A tyrosine in a loop, with a lysine beside it and an arginine close by, is the landmark of this site on bacterial large ribosomal subunit protein uL22. Its ring offers a flat nonpolar surface in positively charged surroundings.

The target sequence: MEVKAQAKYIRIAPRKTRLVVGLVRGRTVLEARKQLLVSPKLGAKAVIKVLDSAVANAQHNYKLDATALVVTKAYVDEGPKIKRFTPRAQGRATPIRHRMSHITIVVGPGMEPSPVEVKAAPKAKKPAAKKPAKAVKKTDA

The starting design, a helical minibinder of 87 residues: SDEMIDRLFDKIDRLIIRIFKLIEKVKDKDKKAFEELFDLLEEVFKLLEELREIDPEDDKKFDRKLERIGERLEEIREAINEILRRQ

Predicted starting complex, target first:
């Protein structure tokens, strides 16, 4: 069970944004938030907001406790580029390229996220008289 | 409500896409329209940030802010349409 949040059109270049997102990938939500709060990097505030939104979605929609959540996926897509001209005192414009990022953060339970985990025994009983061998064969899907 | 917030995010996304397409269309042909579209795009980005900052637990300001954002987005849509009629 994974819950995501996305923020589009963040006005920070994807390369810079990916550095910040890398700080949180694979960490618990609480640890990730602490890392972002102390980070001086541009974009840390935007990533915190996306992280907080993913946590809020998980709490609201699935009643999951933030202490049990891990950032399972975190990635940045390139958004459109803005070419902006800055006026100068002489009336001459200087082109400025503005790159944008779409930030996605996915959170989920930090333990085994398998929804079948427990039927105590494997599964639902798919009922297999000799289950073990079948489970082994599922590696390629 | 959460549905209103989602609708406003969708409207913002569509406006941003539309404005980018129009800027590409006019950038070498109509400098005034180009600058007007950039100003509108900046307003849409400002509204996007306002929408992201809304706190649902602030009941009095919550509804008023959503309504104001929606009205401003519609005004921006109308301004885009006016620029298009001049093209």
């Amino acid at each position: 069970m994974e819950v995501k949040a996305q923020a589009k059109y963040i006005r920070i270049a994807p390369r810079k944004t990916r550095l910040v997102v890398g700080l949180v990938r694979g960490r618990t939500v609480l640890e990730a938030r602490k890392q972002l709060l102390v980070s001086p990097k541009l974009g840390a505030k935007a990533v915190i907001k996306v992280l907080d939104s993913a946590v809020a979605n998980a709490q609201h929609n699935y009643k999951l406790d933030a202490t049990a959540l891990v950032v399972t996926k975190a990635y940045v897509d390139e958004g459109p580029k803005i070419k902006r001209f800055t006026p100068r005192a002489q009336g001459r414009a200087t082109p400025i390229r503005h790159r944008m990022s779409h930030i996605t953060i996915v959170v989920g339970p930090g333990m085994e996220p398998s929804p079948v985990e427990v039927k105590a025994a494997p599964k639902a009983k798919k009922p297999a008289a000799k289950k073990p061998a079948k489970a082994v064969k599922k590696t390629d899907a | 409500s959460d549905e209103m917030i989602d609708r406003l995010f969708d409207k913002i996304d569509r406006l941003i896409i539309r404005i980018f397409k129009l800027i590409e269309k006019v950038k070498d042909k109509d400098k005034k329209a180009f600058e007007e579209l950039f100003d509108l795009l900046e307003e849409v980005f400002k509204l996007l940030e306002e929408l992201r900052e809304i706190d649902p637990e602030d009941d009095k300001k919550f509804d008023r802010k959503l309504e104001r954002i929606g009205e401003r987005l519609e005004e921006i849509r109308e301004a885009i349409n006016e620029i298009l009629r001049r093209q």

All structures and outcomes here come from computer predictions of the interface, not from measurements.

At the start, the binder's first two helices meet that tyrosine, target Tyr9, and the target's nonpolar Pro80, Ile82 and Met100, while acidic side chains pair with target Lys8, Lys49 and Arg84. Every change is made to the binder, and each variant is built from and compared with the current lead, initially the starting design.

The first variant combines Phe20Leu in helix 1 with Phe34Leu in helix 2. Phe20 rests against target Pro80, Ile82 and Met100, and Phe34 against target Phe85. Predicted binding is greatly reduced, and the binder cannot be placed reliably. The smaller side chains may together cover too little surface.

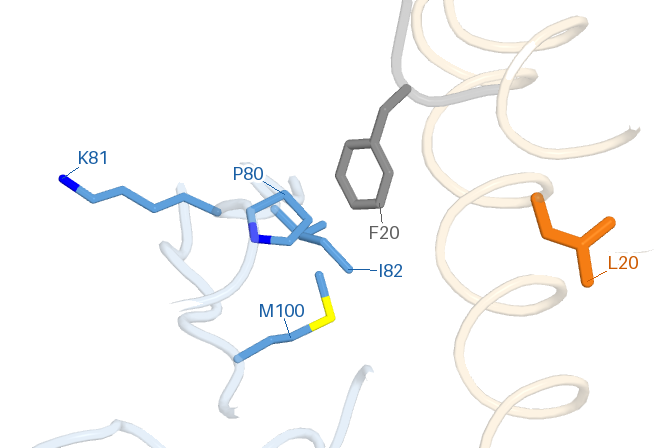
Phe20Leu, overlaid on the earlier pose near target Pro80, Ile82 and Met100, with the old side chain gray, the new one orange and target residues blue. Throughout, dashed lines are the polar contacts of just the one model drawn; the text counts only contacts that most of the models share.

Phe20Arg changes the same nonpolar contact, while Arg52Trp replaces a helix 2 arginine that hydrogen-bonds to the backbone of target Lys8. The pair sharply reduces predicted binding and leaves the arrangement uncertain. A charge probably suits the nonpolar patch poorly, and tryptophan lacks arginine's flexible reach.

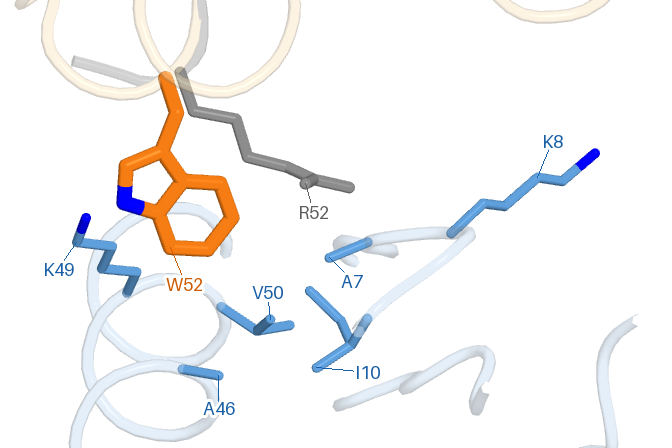
Arg52Trp, overlaid on the earlier pose near target Lys8, Ile10 and Lys49.

Next, Phe20Ile comes with Ile17Met, at a helix 1 position that only grazes target Tyr9. Predicted binding is improved, and this variant becomes the current lead. The binder shifts: Met17 lies against target Tyr9 as binder Phe45 leaves it, and Ile20 keeps target Pro80 and Ile82. Methionine's length may help it reach the ring, and position 20 apparently need not be aromatic.

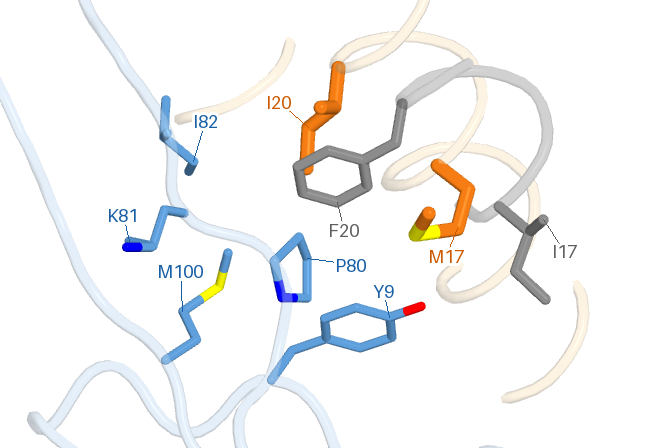
Phe20Ile and Ile17Met with target Tyr9, Pro80, Ile82 and Met100.

Met17Ile, Phe34Tyr, Phe38Asn and Leu48Val are tried together. Met17 contacts target Tyr9 and Phe34 target Phe85; further along helix 2, Phe38 covers target Ile82, Lys83 and Arg84, and Leu48 brushes target Lys8 and Tyr9. A large reduction in predicted binding follows, with no dependable placement. Losing the Phe38 ring is one plausible cause among several.

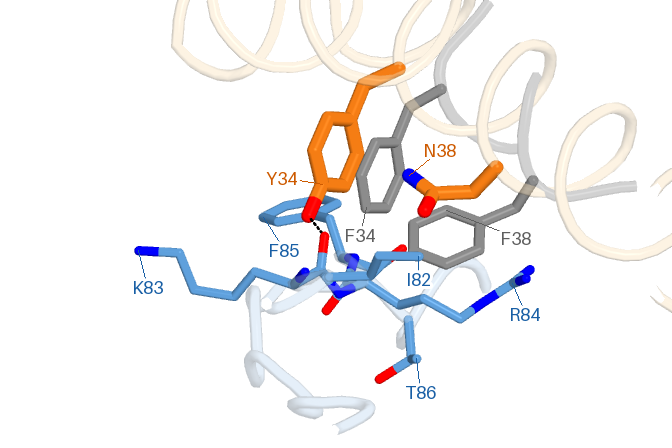
Phe38Asn and Phe34Tyr with target Ile82, Arg84 and Phe85.

Another variant pairs Leu48Val with Arg52Trp, altering the light contact with the target's Tyr9 loop and the hydrogen bond to its backbone. Predicted binding is strongly reduced. No trustworthy complex emerges, but a shorter side chain beside a much bulkier one may fit this loop badly.

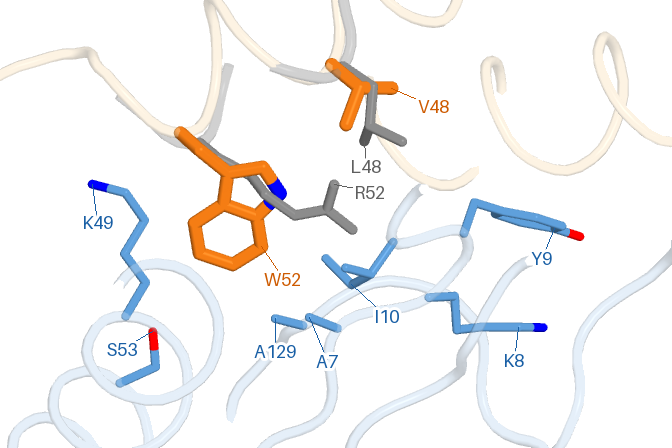
Arg52Trp and Leu48Val, overlaid on the earlier pose near target Lys8, Tyr9 and Ile10.

Met17Glu, Lys27Gln, Phe38Glu and Arg52Trp make the binder more negative. Lys27, in helix 1, sits near the like charge of target Lys83, while the others meet target Tyr9, the Ile82 strand and the Lys8 backbone. Predicted binding is much reduced, and the binding mode is unresolved. Complementary overall charge seems a poor substitute for these specific contacts.

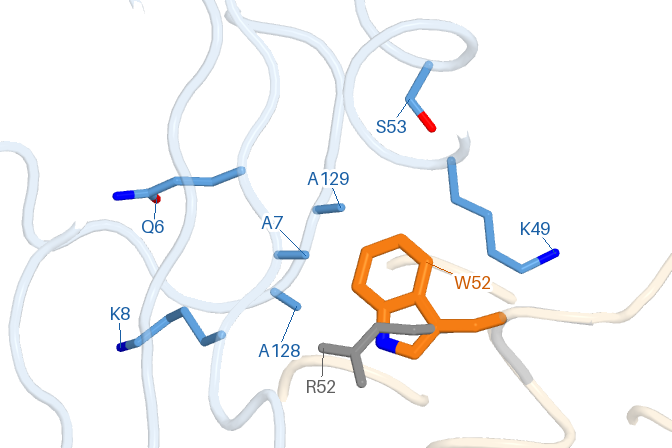
Arg52Trp, overlaid on the earlier pose near target Ala7, Lys8 and Lys49.

The next changes are Phe9Tyr, Lys31Arg, Phe34Tyr and Asp63Gln. Binder Phe9 in helix 1 and Asp63 in helix 3 have no lasting target contact; in helix 2, Lys31 skims target Ala89 and Phe34 leans on target Phe85. Predicted binding is greatly improved, and all four pass into the current lead. In a shifted pose, Arg31 and Tyr34 hydrogen-bond to the backbone of target Phe85, Arg31 meets target Pro87, and binder Lys27 no longer sits close to target Lys83. The backbone bonds are a likely reason, though no change is isolated.

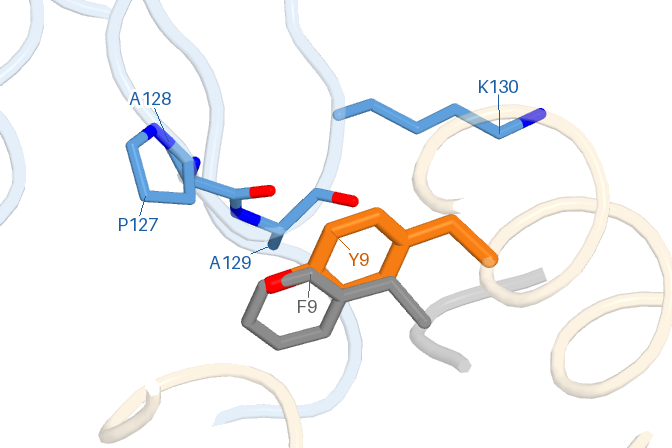
Binder Phe9Tyr with target Pro127, Ala128, Ala129 and Lys130.

Phe45Gln and Glu53Asn both lie in helix 2, where Phe45 touches target Arg11, Ile82 and Met100 and Glu53 forms a salt bridge with target Lys49. This variant reduces predicted binding. The binder moves, with Gln45 hydrogen-bonding to target Arg11 and the Tyr9 backbone, and Asn53 to target Lys49. Polar groups must shed water to make such bonds, so these probably fail to repay the lost ring and charge pair.

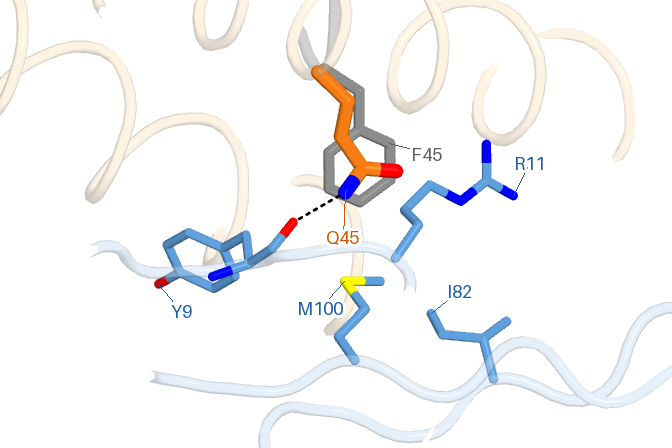
Phe45Gln with target Tyr9, Arg11, Ile82 and Met100.

Phe38Leu shrinks the side chain lying over target Ile82 and Arg84, and Glu53Gln neutralizes the partner of target Lys49. Predicted binding is sharply reduced. Leu38 retains only target Arg84, and Gln53 finds no stable partner. As the binder shifts, its Tyr34 loses the backbone bond and its Glu35 loses a salt bridge to target Arg84, suggesting that the ring may help position its neighbors.

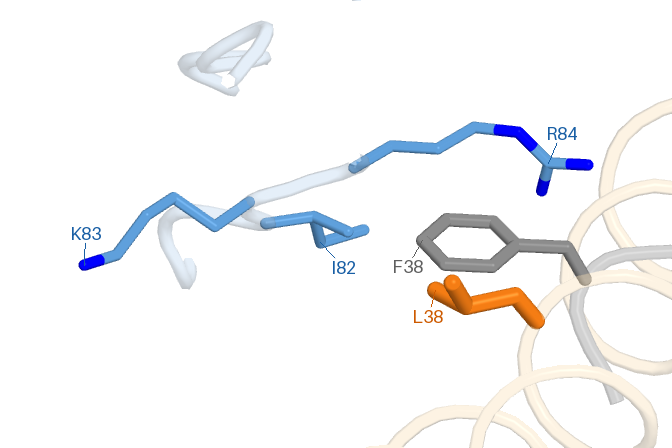
Phe38Leu with target Ile82, Lys83 and Arg84.

Phe38Tyr adds a hydroxyl to that same ring, and Arg52Met replaces the hydrogen-bond donor to the target Lys8 backbone. The result is greatly reduced predicted binding and no reliable pose. Methionine cannot supply arginine's bond, and the hydroxyl may be awkward to accommodate; either could contribute.

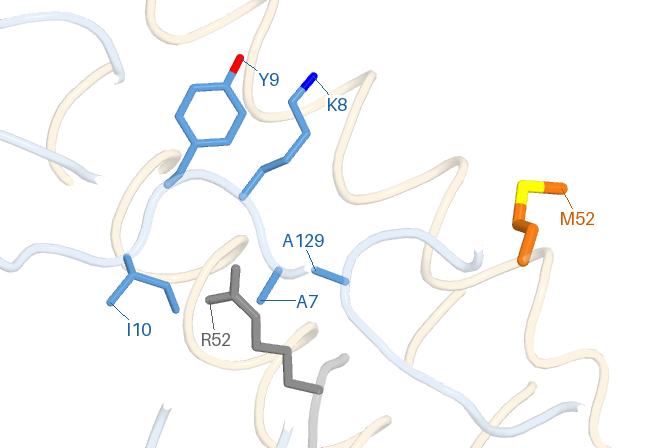
Arg52Met, overlaid on the earlier pose near target Lys8, Tyr9 and Ile10.

Tyr34Phe removes the hydroxyl from the residue bonded to the target Phe85 backbone, while Ile54Leu alters a loop residue with no regular target contact. Predicted binding is reduced. Phe34 only brushes target Lys83, Arg84 and Phe85, and binder Leu48 slips off target Tyr9. This supports a role for the hydroxyl, although the loop change may also matter.

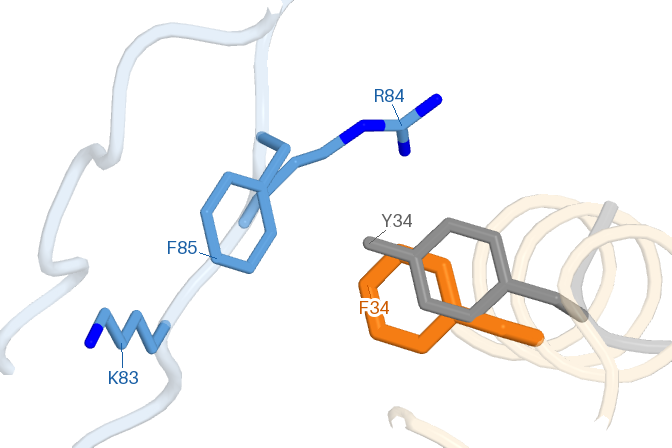
Tyr34Phe with target Lys83, Arg84 and Phe85.

Asp13Gln and Leu48Gln change residues that both touch target Tyr9. Asp13, in helix 1, also hydrogen-bonds to it and forms a salt bridge with target Lys8. A large improvement in predicted binding makes this the current lead. Gln13 lies against target Lys8 and Tyr9, while Gln48 hydrogen-bonds to the backbone of target Tyr9 and Arg11 and touches Ile10. The binder resettles, bringing its Asp6 and its own Tyr9 to target Lys49 and its Ile20 to target Met100. Its Arg52 gives up the backbone bond, and its Glu42 a salt bridge to target Arg11. An amide both donates and accepts hydrogen bonds, which probably suits exposed loop backbone, but the gain belongs to the pair of changes.

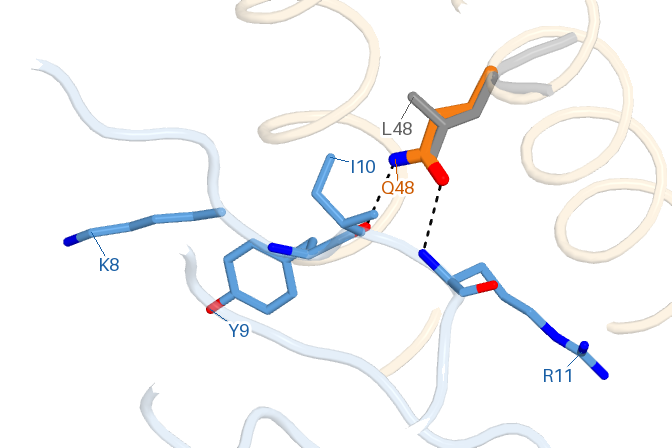
Leu48Gln near target Tyr9, Ile10 and Arg11, with the old binder overlaid on the new pose.

Glu42Phe is then combined with Gln48Leu. Glu42, in helix 2, pairs with target Arg84 and hydrogen-bonds to target His98, and Gln48 holds the loop backbone. Predicted binding is strongly reduced, with the binder's position left in doubt. Neither nonpolar side chain can make those polar bonds, which likely explains the loss.

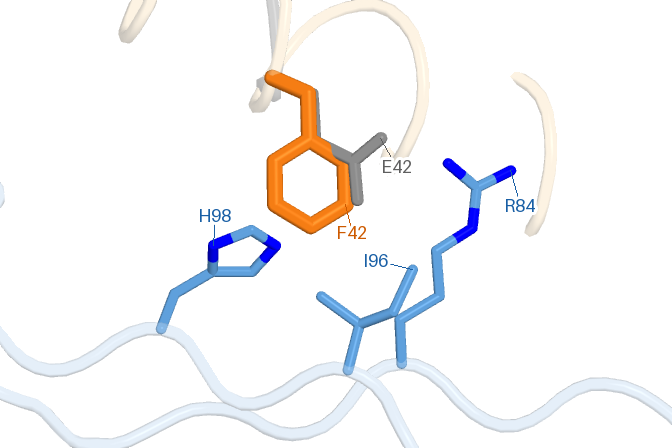
Glu42Phe, overlaid on the earlier pose near target Arg84, Ile96 and His98.

Another variant carries Gln13Asp, Glu35Leu, Phe38Tyr and Asp39Asn. Gln13 contacts target Lys8 and Tyr9; in helix 2, Glu35 and Asp39 form salt bridges with target Arg84, and Phe38 lies against it. These changes greatly reduce predicted binding, and no clear docking arrangement results. Stripping negative charge from around the arginine is a reasonable suspect.

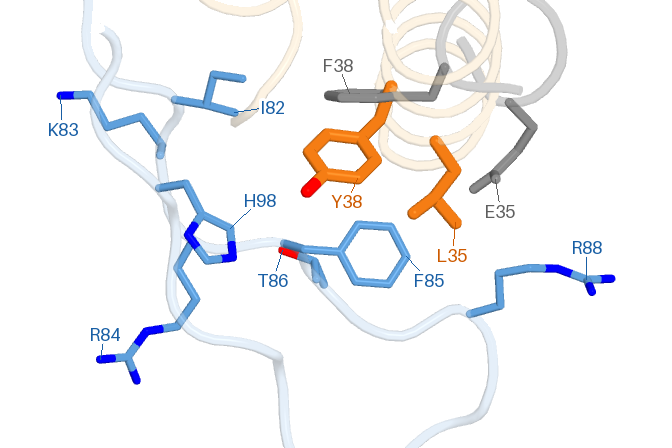
Phe38Tyr and Glu35Leu with target Ile82, Arg84 and His98.

Phe45Glu replaces the ring now resting on target Arg11, His98 and Met100, and Glu53Trp replaces the acid now paired with target Lys45. Predicted binding is much reduced. The model is too uncertain to show new contacts, but a carboxylate beside methionine and a lost salt bridge could both be costly.

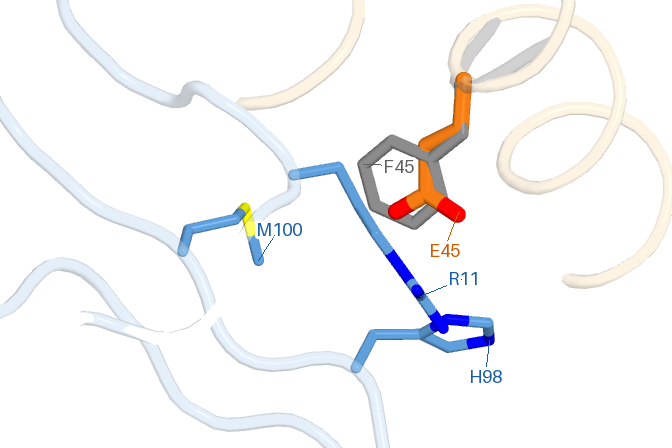
Phe45Glu, overlaid on the earlier pose near target Arg11, His98 and Met100.

Arg31Lys, Glu35Asp, Phe38Tyr and Gln48Leu alter contacts with target Pro87, Arg84, the Ile82 strand and the Tyr9 loop backbone, respectively. Predicted binding is reduced by a wide margin. In the shifted complex, Tyr38 hydrogen-bonds to target His98, but Lys31 has no consistent partner, and Asp35 and Leu48 make only glancing contact. Binder Asp6 and Tyr9 also leave target Lys49. Keeping a charge is perhaps not enough when reach is shortened, and the lost Gln48 bonds probably add to the cost.

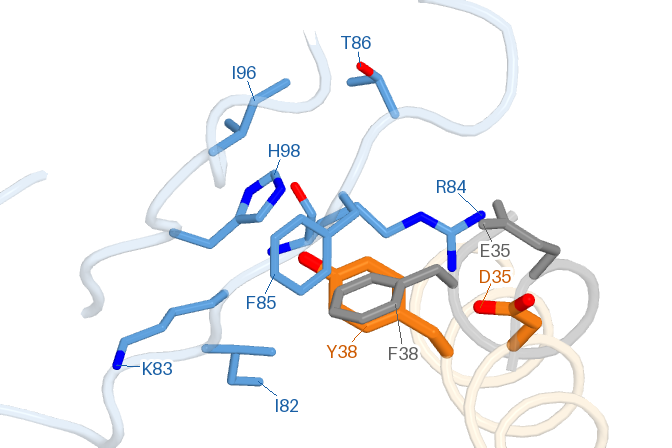
Phe38Tyr and Glu35Asp with target Ile82, Arg84 and His98.

Phe38Tyr and Glu42Trp change the ring over the target's Ile82 strand and the acid linking target Arg84 and His98. Predicted binding is sharply reduced. Tyr38 hydrogen-bonds to target His98 and Trp42 lies against target Arg11 and His98, but the salt bridge from position 42 is gone and binder Ile23 leaves target Ile82. The new contacts seem worth less than those they displace.

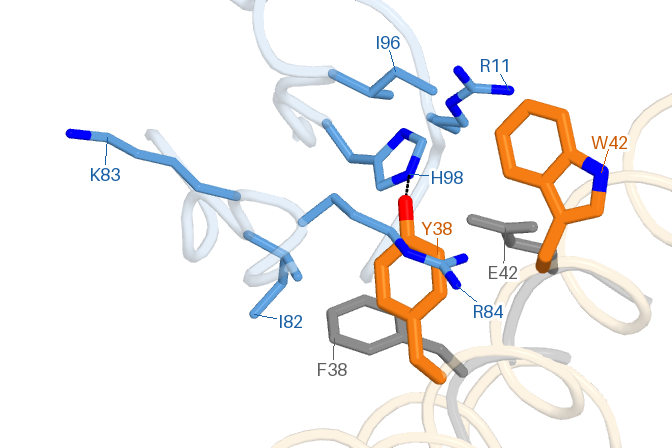
Phe38Tyr and Glu42Trp with target Arg11, Ile82, Arg84 and His98.

The best design overall is the variant that introduces Asp13Gln and Leu48Gln. It also carries Phe9Tyr, Ile17Met, Phe20Ile, Lys31Arg, Phe34Tyr and Asp63Gln, and its predicted binding is greatly improved over the start, with a confidently modelled interface.

Its sequence: SDEMIDRLYDKIQRLIMRIIKLIEKVKDKDRKAYEELFDLLEEVFKLQEELREIDPEDDKKFQRKLERIGERLEEIREAINEILRRQ

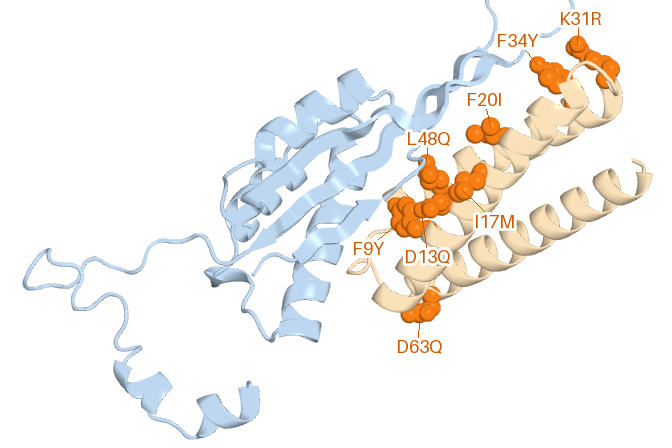
The whole final complex, with the target pale blue, the binder pale orange and side chains that differ from the start as orange spheres.

For this target, the predictions favor a nonpolar center bordered by well-placed polar groups. Binder Ile16 and Met17 cover target Tyr9, while binder Ile20, Ile23, Phe38, Leu41 and Phe45 cover the patch around target Ile82 and Met100. An aliphatic side chain can serve at position 20, whereas phenylalanine is favored at 38 and 45.

Around this center, they favor side chains that hydrogen-bond to target backbone: tyrosine at binder position 34 for target Phe85, and glutamine at 48 for target Tyr9 and Arg11. Acids at binder positions 35, 39 and 42 surround target Arg84, those at 6 and 53 meet target Lys49 and Lys45, and arginines at 31 and 52 rest on the site's edges.

The predictions disfavor putting charges in the nonpolar center, removing the acids around target Arg84, placing tryptophan at binder positions 42, 52 or 53, and replacing binder Phe38, even with tyrosine. Because every variant combines changes, each of these preferences is an inference from the overall pattern.